# Nanobody side chains against an archaeal probable thymidylate kinase

Target, a probable thymidylate kinase from Archaea: MLLVIEGPDKAGKSTQARMLNDTLTRMGYRCAMMSFPDYSTPIGKEIEAFLRGERDYPLQVKHMLLSANRWEKKDEVERLLASNDVVILNRYYQSNIVYGIANGLDMQWLEMLDRCLPKEDLVIVLHVTAEIALERARLNAMHRDMFESVELLKRVSLLYLELAGRYGWVVVDGGRGVEEVHRDVLSITLKHIQDKA

Starting nanobody, numbered sequentially along the chain: QVQLVESGGGLVQAGGSLRLSCAASGFEDFFYFTHWYRQAPGKEREWVAAISSENGSTHYADSVKGRFTISRDNAKNTVYLQMNSLKPEDTAVYYCNVRVILALLFAYNYWGQGTQVTVSS

Nothing here is measured in a lab: both the structures and the verdict on each swap are computed.

## The binder at the target's Glu48–Arg52 helix

What does F33D/N55V do? The binder's Phe33, in CDR1, rests against the target's Glu48, Leu51 and Arg52, while Asn55, in CDR2, hydrogen-bonds to Glu48.

Prediction: a large loss, and the starting design remains the baseline. The candidate has no reliable pose from which to read contacts. Aspartate plausibly trades a broad ring for a charge that Glu48 repels, and valine's side chain cannot hydrogen-bond, but the two effects cannot be separated.

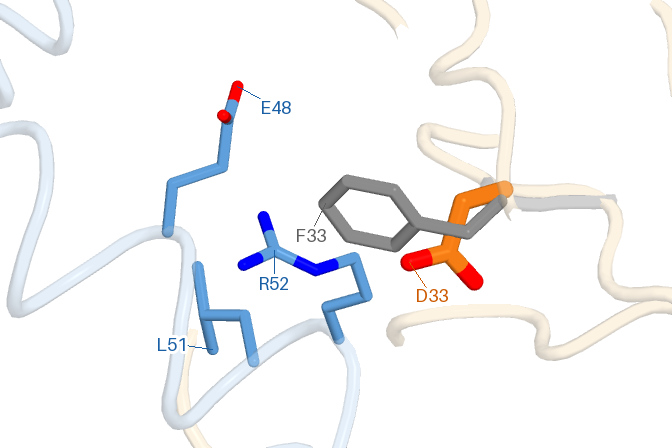
F33D, laid onto the earlier design's pose, with the old side chain gray, the new one orange and the target's Glu48, Leu51 and Arg52 blue. Here and below, any dashes link polar atoms that lie close in one sampled model; the text counts only contacts that most of the models share.

How does F31V fare? Phe31, also in CDR1, lies against the target's Tyr39 and Leu51.

Prediction: the effect is negative, so the baseline stands. Val31 makes no lasting contact, probably because it is too short to reach either residue. New contacts from the binder's Asp29 and Phe30 to the target's Lys10, including a salt bridge from Asp29, do not compensate.

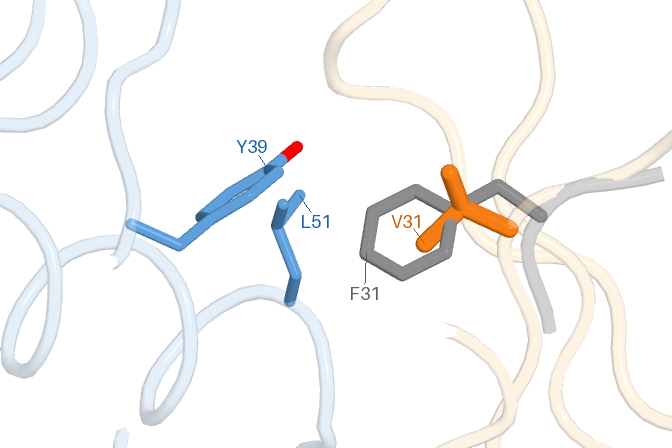
F31V with the target's Tyr39 and Leu51.

## Binder positions 30 and 108

What comes of G26D/F30Y/Y108R? In CDR1, Gly26 has no steady partner and Phe30 meets the target's Ala137 and Leu139. In CDR3, Tyr108 leans on the target's Asp145 and Met146, hydrogen-bonding to His143 and the Met146 backbone.

Prediction: essentially no change, and the swaps are not kept. Asp26 grazes Ala137, and Tyr30 retains Ala137 but not Leu139. Arg108 still lies on Asp145 and Met146, now bonding to the Asp145 backbone, so the trades may roughly cancel.

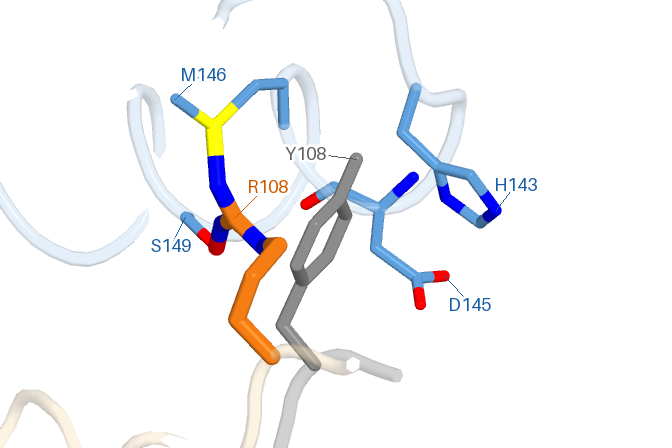
Y108R with the target's His143, Asp145, Met146 and Ser149.

And F30D/Y108I? These replace the same two rings, Phe30 on the target's Ala137 and Leu139, and Tyr108 beside His143, Asp145 and Met146.

Prediction: the candidate underperforms in silico and is dropped. Asp30 exchanges its nonpolar contacts for a salt bridge to the target's Lys10. Ile108 shifts to Leu139 and Ser149, while the binder's Tyr110 picks up Met146. An exposed salt bridge may be poor payment for lost packing, though neither swap is tested alone.

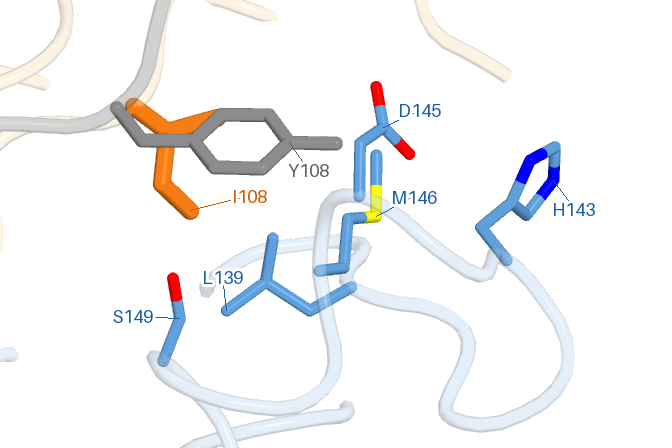
Y108I with the target's Leu139, His143, Asp145, Met146 and Ser149.

## Along CDR3

What happens with I101W? The binder's Ile101 sits against the target's Leu51.

Prediction: strongly unfavorable, leaving the baseline untouched. No dependable pose emerges. Tryptophan is still hydrophobic, so the likely trouble is bulk, in a spot on Leu51 that neighboring binder residues also share.

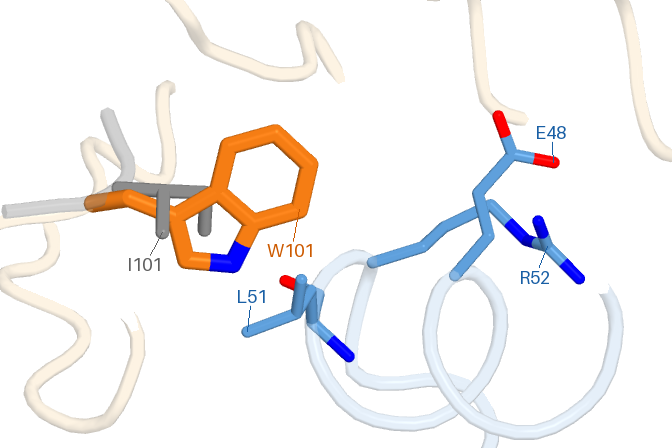
I101W with the target's Glu48, Leu51 and Arg52.

What about L105I/Y108I? Leu105 nestles among the target's Phe50, Lys62, His63 and Leu66, and Tyr108 holds its hydrogen bonds to His143 and Met146.

Prediction: a gain, and this candidate becomes the baseline. Ile105 keeps Phe50, Lys62 and His63 and trades Leu66 for Leu51. Ile108 touches Asp145 and Ser149, and the binder's Leu104 adds the target's Ser95. The branched side chains may seat the loop better. Y108I also appears in the losing F30D pair, so it cannot be credited alone, but tyrosine's hydrogen bonds look dispensable.

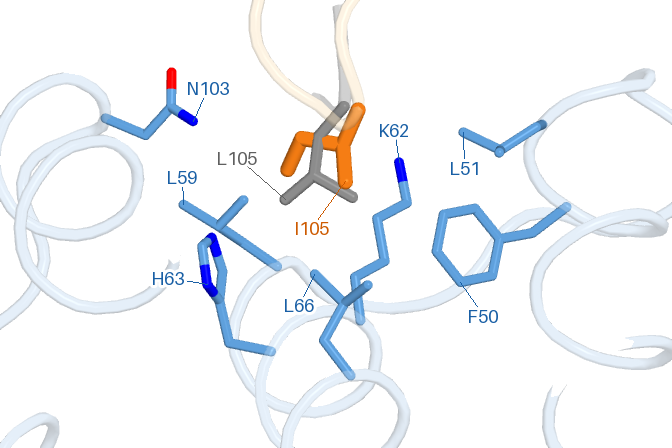
L105I with the target's Phe50, Leu51, Leu59, Lys62, His63, Leu66 and Asn103.

Does Y110L matter? Tyr110, at the end of CDR3, rests on the target's His143.

Prediction: the effect is neutral, and tyrosine stays. Leu110 only brushes His143, and the binder's Ile108 lets go of Ser149, suggesting that these edge contacts contribute little.

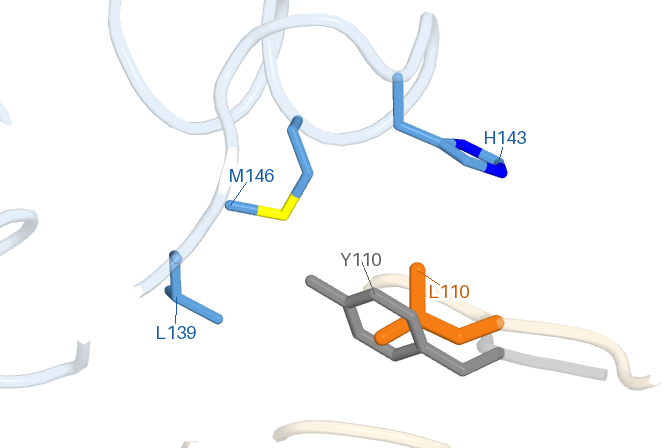
Y110L with the target's Leu139, His143 and Met146.

## Near the target's acidic residues

How does S52D play out? The binder's Ser52, in CDR2, just grazes the target's Glu48.

Prediction: the swap is computed to be unfavorable and is discarded. Asp52 brings a negative charge close to Glu48, and repulsion probably outweighs a new contact between the binder's Ile108 and the target's Met146.

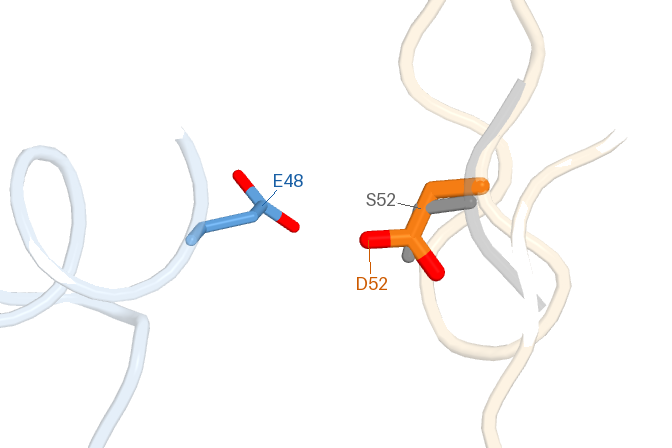
S52D with the target's Glu48.

What follows from F30M/F106W/Y110M? Phe30 covers the target's Ala137 and Leu139, Phe106 in CDR3 lies on Ser149 and Leu152, and Tyr110 meets His143.

Prediction: a draw, so the baseline holds. Trp106 keeps both partners and adds a hydrogen bond to Ser149. Met30 retains only Ala137, Met110 skims Leu139, and the binder's Ile108 reaches Met146. Position 106 seems to have room for a larger ring, although gains and losses could be masking each other.

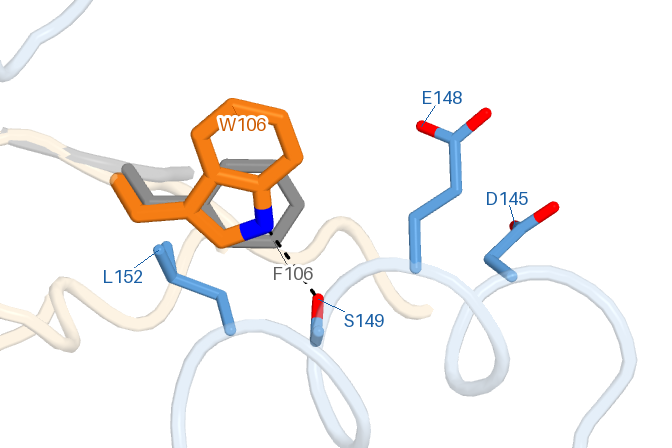
F106W with the target's Asp145, Glu148, Ser149 and Leu152.

Does N109Q shift anything? Asn109, in CDR3, has only glancing contact with the target's His143 and Asp145.

Prediction: no appreciable effect, and the swap is left behind. Gln109 merely skims Asp145. A slightly longer amide probably matters little this far out on the rim.

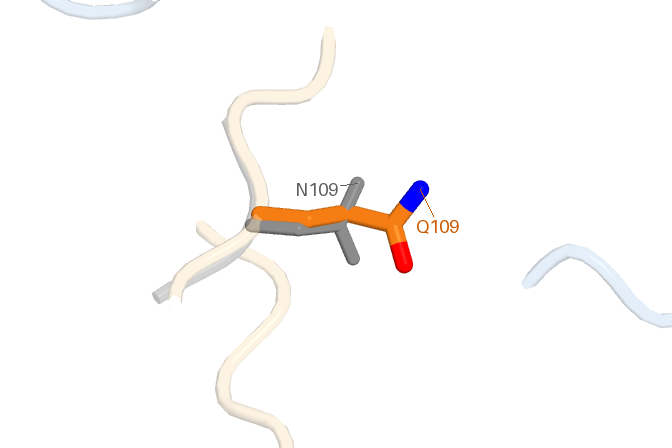
N109Q, with no target residue close enough to be drawn.

What does N55T bring? Asn55, in CDR2, hydrogen-bonds to the target's Glu48.

Prediction: the effect is positive, and Thr55 joins the baseline. Threonine keeps the hydrogen bond and also packs against Glu48. The binder's Ser52 now bonds to Glu48 too, while Ile105 slips away from the target's Lys62. A compact side chain offering both a hydroxyl and a methyl group likely helps organize donors around this carboxylate.

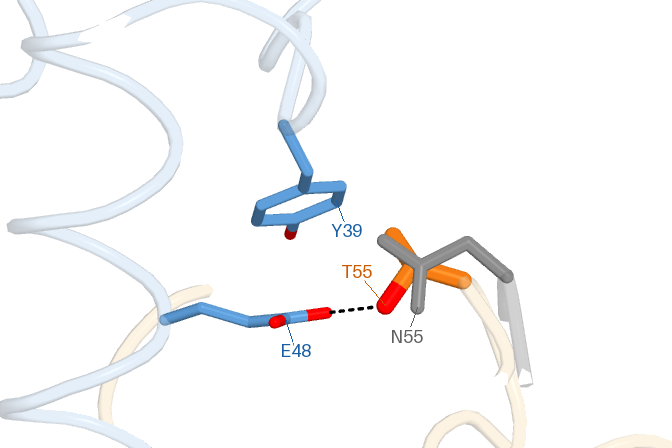
N55T with the target's Tyr39 and Glu48.

## The CDR3 tip and its neighbors

How does I105K/F106E compare? Ile105 contacts the target's Phe50, Leu51 and His63, and Phe106 spreads over Glu148, Ser149 and Leu152.

Prediction: a heavy loss, and neither swap survives. Lys105 moves to the target's Leu59 and Asn103, hydrogen-bonding to the latter. Glu106 keeps Leu152 but sits near the like-charged Glu148, and the binder's Leu104 loses Arg91 and Ser95. Charging two hydrophobic positions probably unsettles the loop tip, despite a few contacts gained elsewhere.

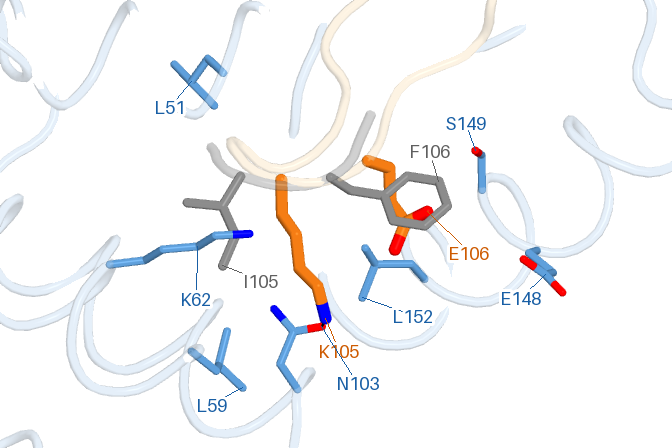
I105K/F106E with the target's Leu51, Leu59, Lys62, Asn103, Glu148, Ser149 and Leu152.

Where does S52F/L102F/F106L land? The binder's Ser52 hydrogen-bonds to the target's Glu48, Leu102 in CDR3 grazes Asp9 and Ser149, and Phe106 covers Glu148, Ser149 and Leu152.

Prediction: it underperforms badly in silico and is set aside. Phe52 lies on Tyr39 and Glu48 but cannot donate serine's hydrogen bond. Phe102 reaches Asp9, Leu139, Ser149 and Leu153, while Leu106 gives up Glu148. The binder's Phe31, Ala50 and Thr55 lose packing on the Glu48–Arg52 helix, hinting that added bulk displaces the binder, though no single swap can be blamed.

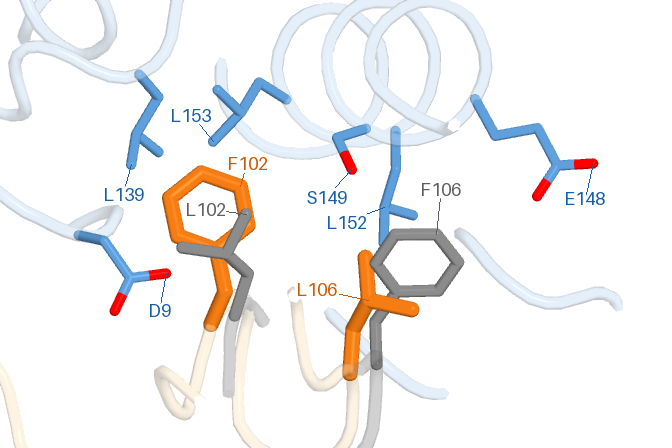
F106L and L102F with the target's Asp9, Leu139, Glu148, Ser149, Leu152 and Leu153.

## CDR1 beside the target's Tyr39

What is the effect of D29Q/F31Y/S57V? Asp29 hydrogen-bonds through its backbone to the target's Lys10, Phe31 rests on Tyr39 and Leu51, and Ser57 in CDR2 bonds to Glu48.

Prediction: a loss, with the baseline retained. Gln29 preserves the backbone bond, and Tyr31 keeps its packing while adding a hydrogen bond to Glu48. Val57 has no stable contact, and the binder's Thr55 stops packing on Glu48. Losing the Ser57 hydroxyl is one plausible cause, but so is losing the charge near Lys10.

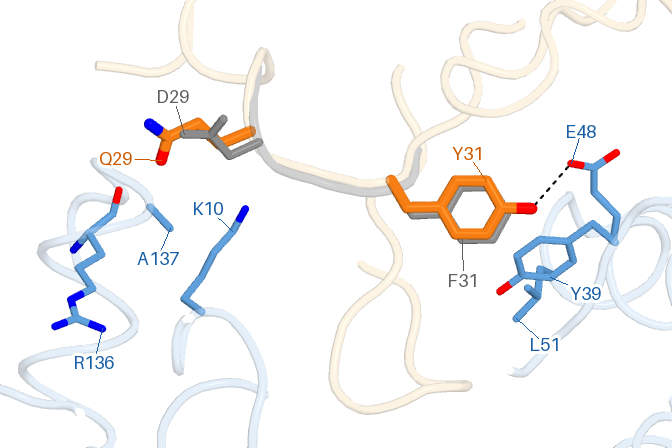
F31Y and D29Q with the target's Lys10, Tyr39, Glu48, Leu51, Arg136 and Ala137.

And what of F31L/Y32H/A107P? Phe31 touches the target's Tyr39 and Leu51, whereas Tyr32 in CDR1 and Ala107 in CDR3 have no regular target partner.

Prediction: the candidate outperforms the baseline in silico and replaces it. Leu31 keeps only Tyr39, and His32 and Pro107 make no steady contact. Elsewhere, the binder's Phe30 gains Lys10, Thr55 gains Tyr39 and Leu102 gains Leu139. The swapped residues' own contacts do not explain the gain. Proline may stiffen CDR3, and leucine, unlike valine, still reaches Tyr39, but the credit cannot be divided.

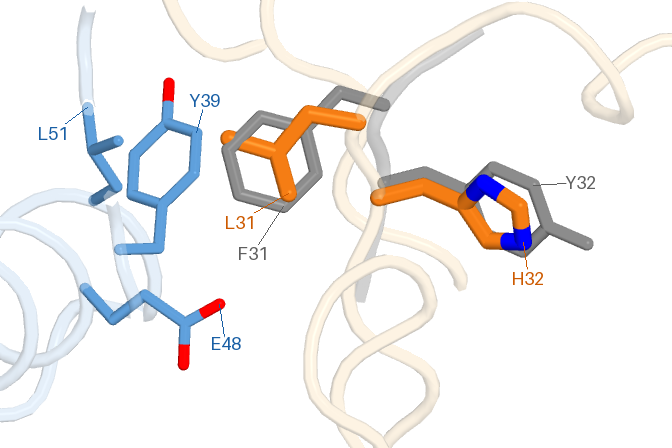
F31L and Y32H with the target's Tyr39, Glu48 and Leu51.

## What the target wants

The best design carries F31L/Y32H/N55T/L105I/A107P/Y108I and is predicted to be far better than the start, with a confidently modelled interface.

Its sequence: QVQLVESGGGLVQAGGSLRLSCAASGFEDFLHFTHWYRQAPGKEREWVAAISSETGSTHYADSVKGRFTISRDNAKNTVYLQMNSLKPEDTAVYYCNVRVILALIFPINYWGQGTQVTVSS

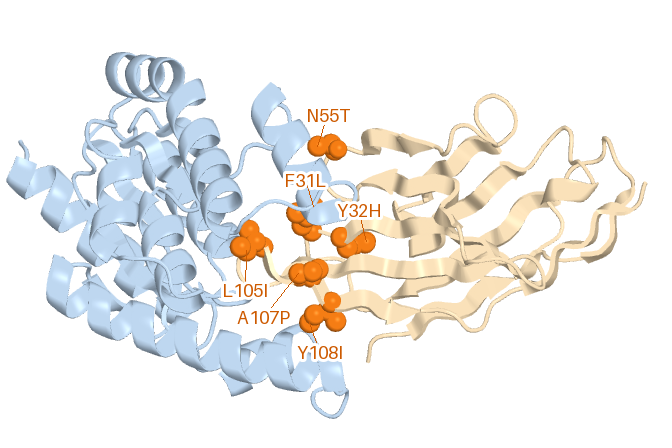
The final complex, with the target pale blue, the binder pale orange and side chains that differ from the start as orange spheres.

Around the target's Glu48, the predictions favor small, neutral hydrogen-bond donors: the binder's Ser52, Thr55 and Ser57. Along the same helix, the binder's Phe33 packs on Glu48, Leu51 and Arg52, His35 and His59 bond to Arg52, and Arg99 bonds to the Leu51 backbone, although those last three are never varied.

In CDR3, they favor fitted hydrophobic side chains: Ile101 on the target's Leu51, Ile105 on Phe50 and Leu51, and an aromatic ring at 106 over Ser149 and Leu152. The unvaried Ala103 and Leu104 meet the target's Tyr99, and Ile108 suffices beside Asp145 and Met146. In CDR1, they favor a nonpolar residue at 30 near the target's Ala137, and one at 31 long enough to reach Tyr39. Binder positions 109 and 110 appear forgiving.

The predictions argue against an acid at binder position 52, tryptophan at 101 and valine at 31. With less certainty, because those swaps come in groups, they also discourage charges at 30, 33, 105 and 106, and nonpolar replacements for the donors around Glu48.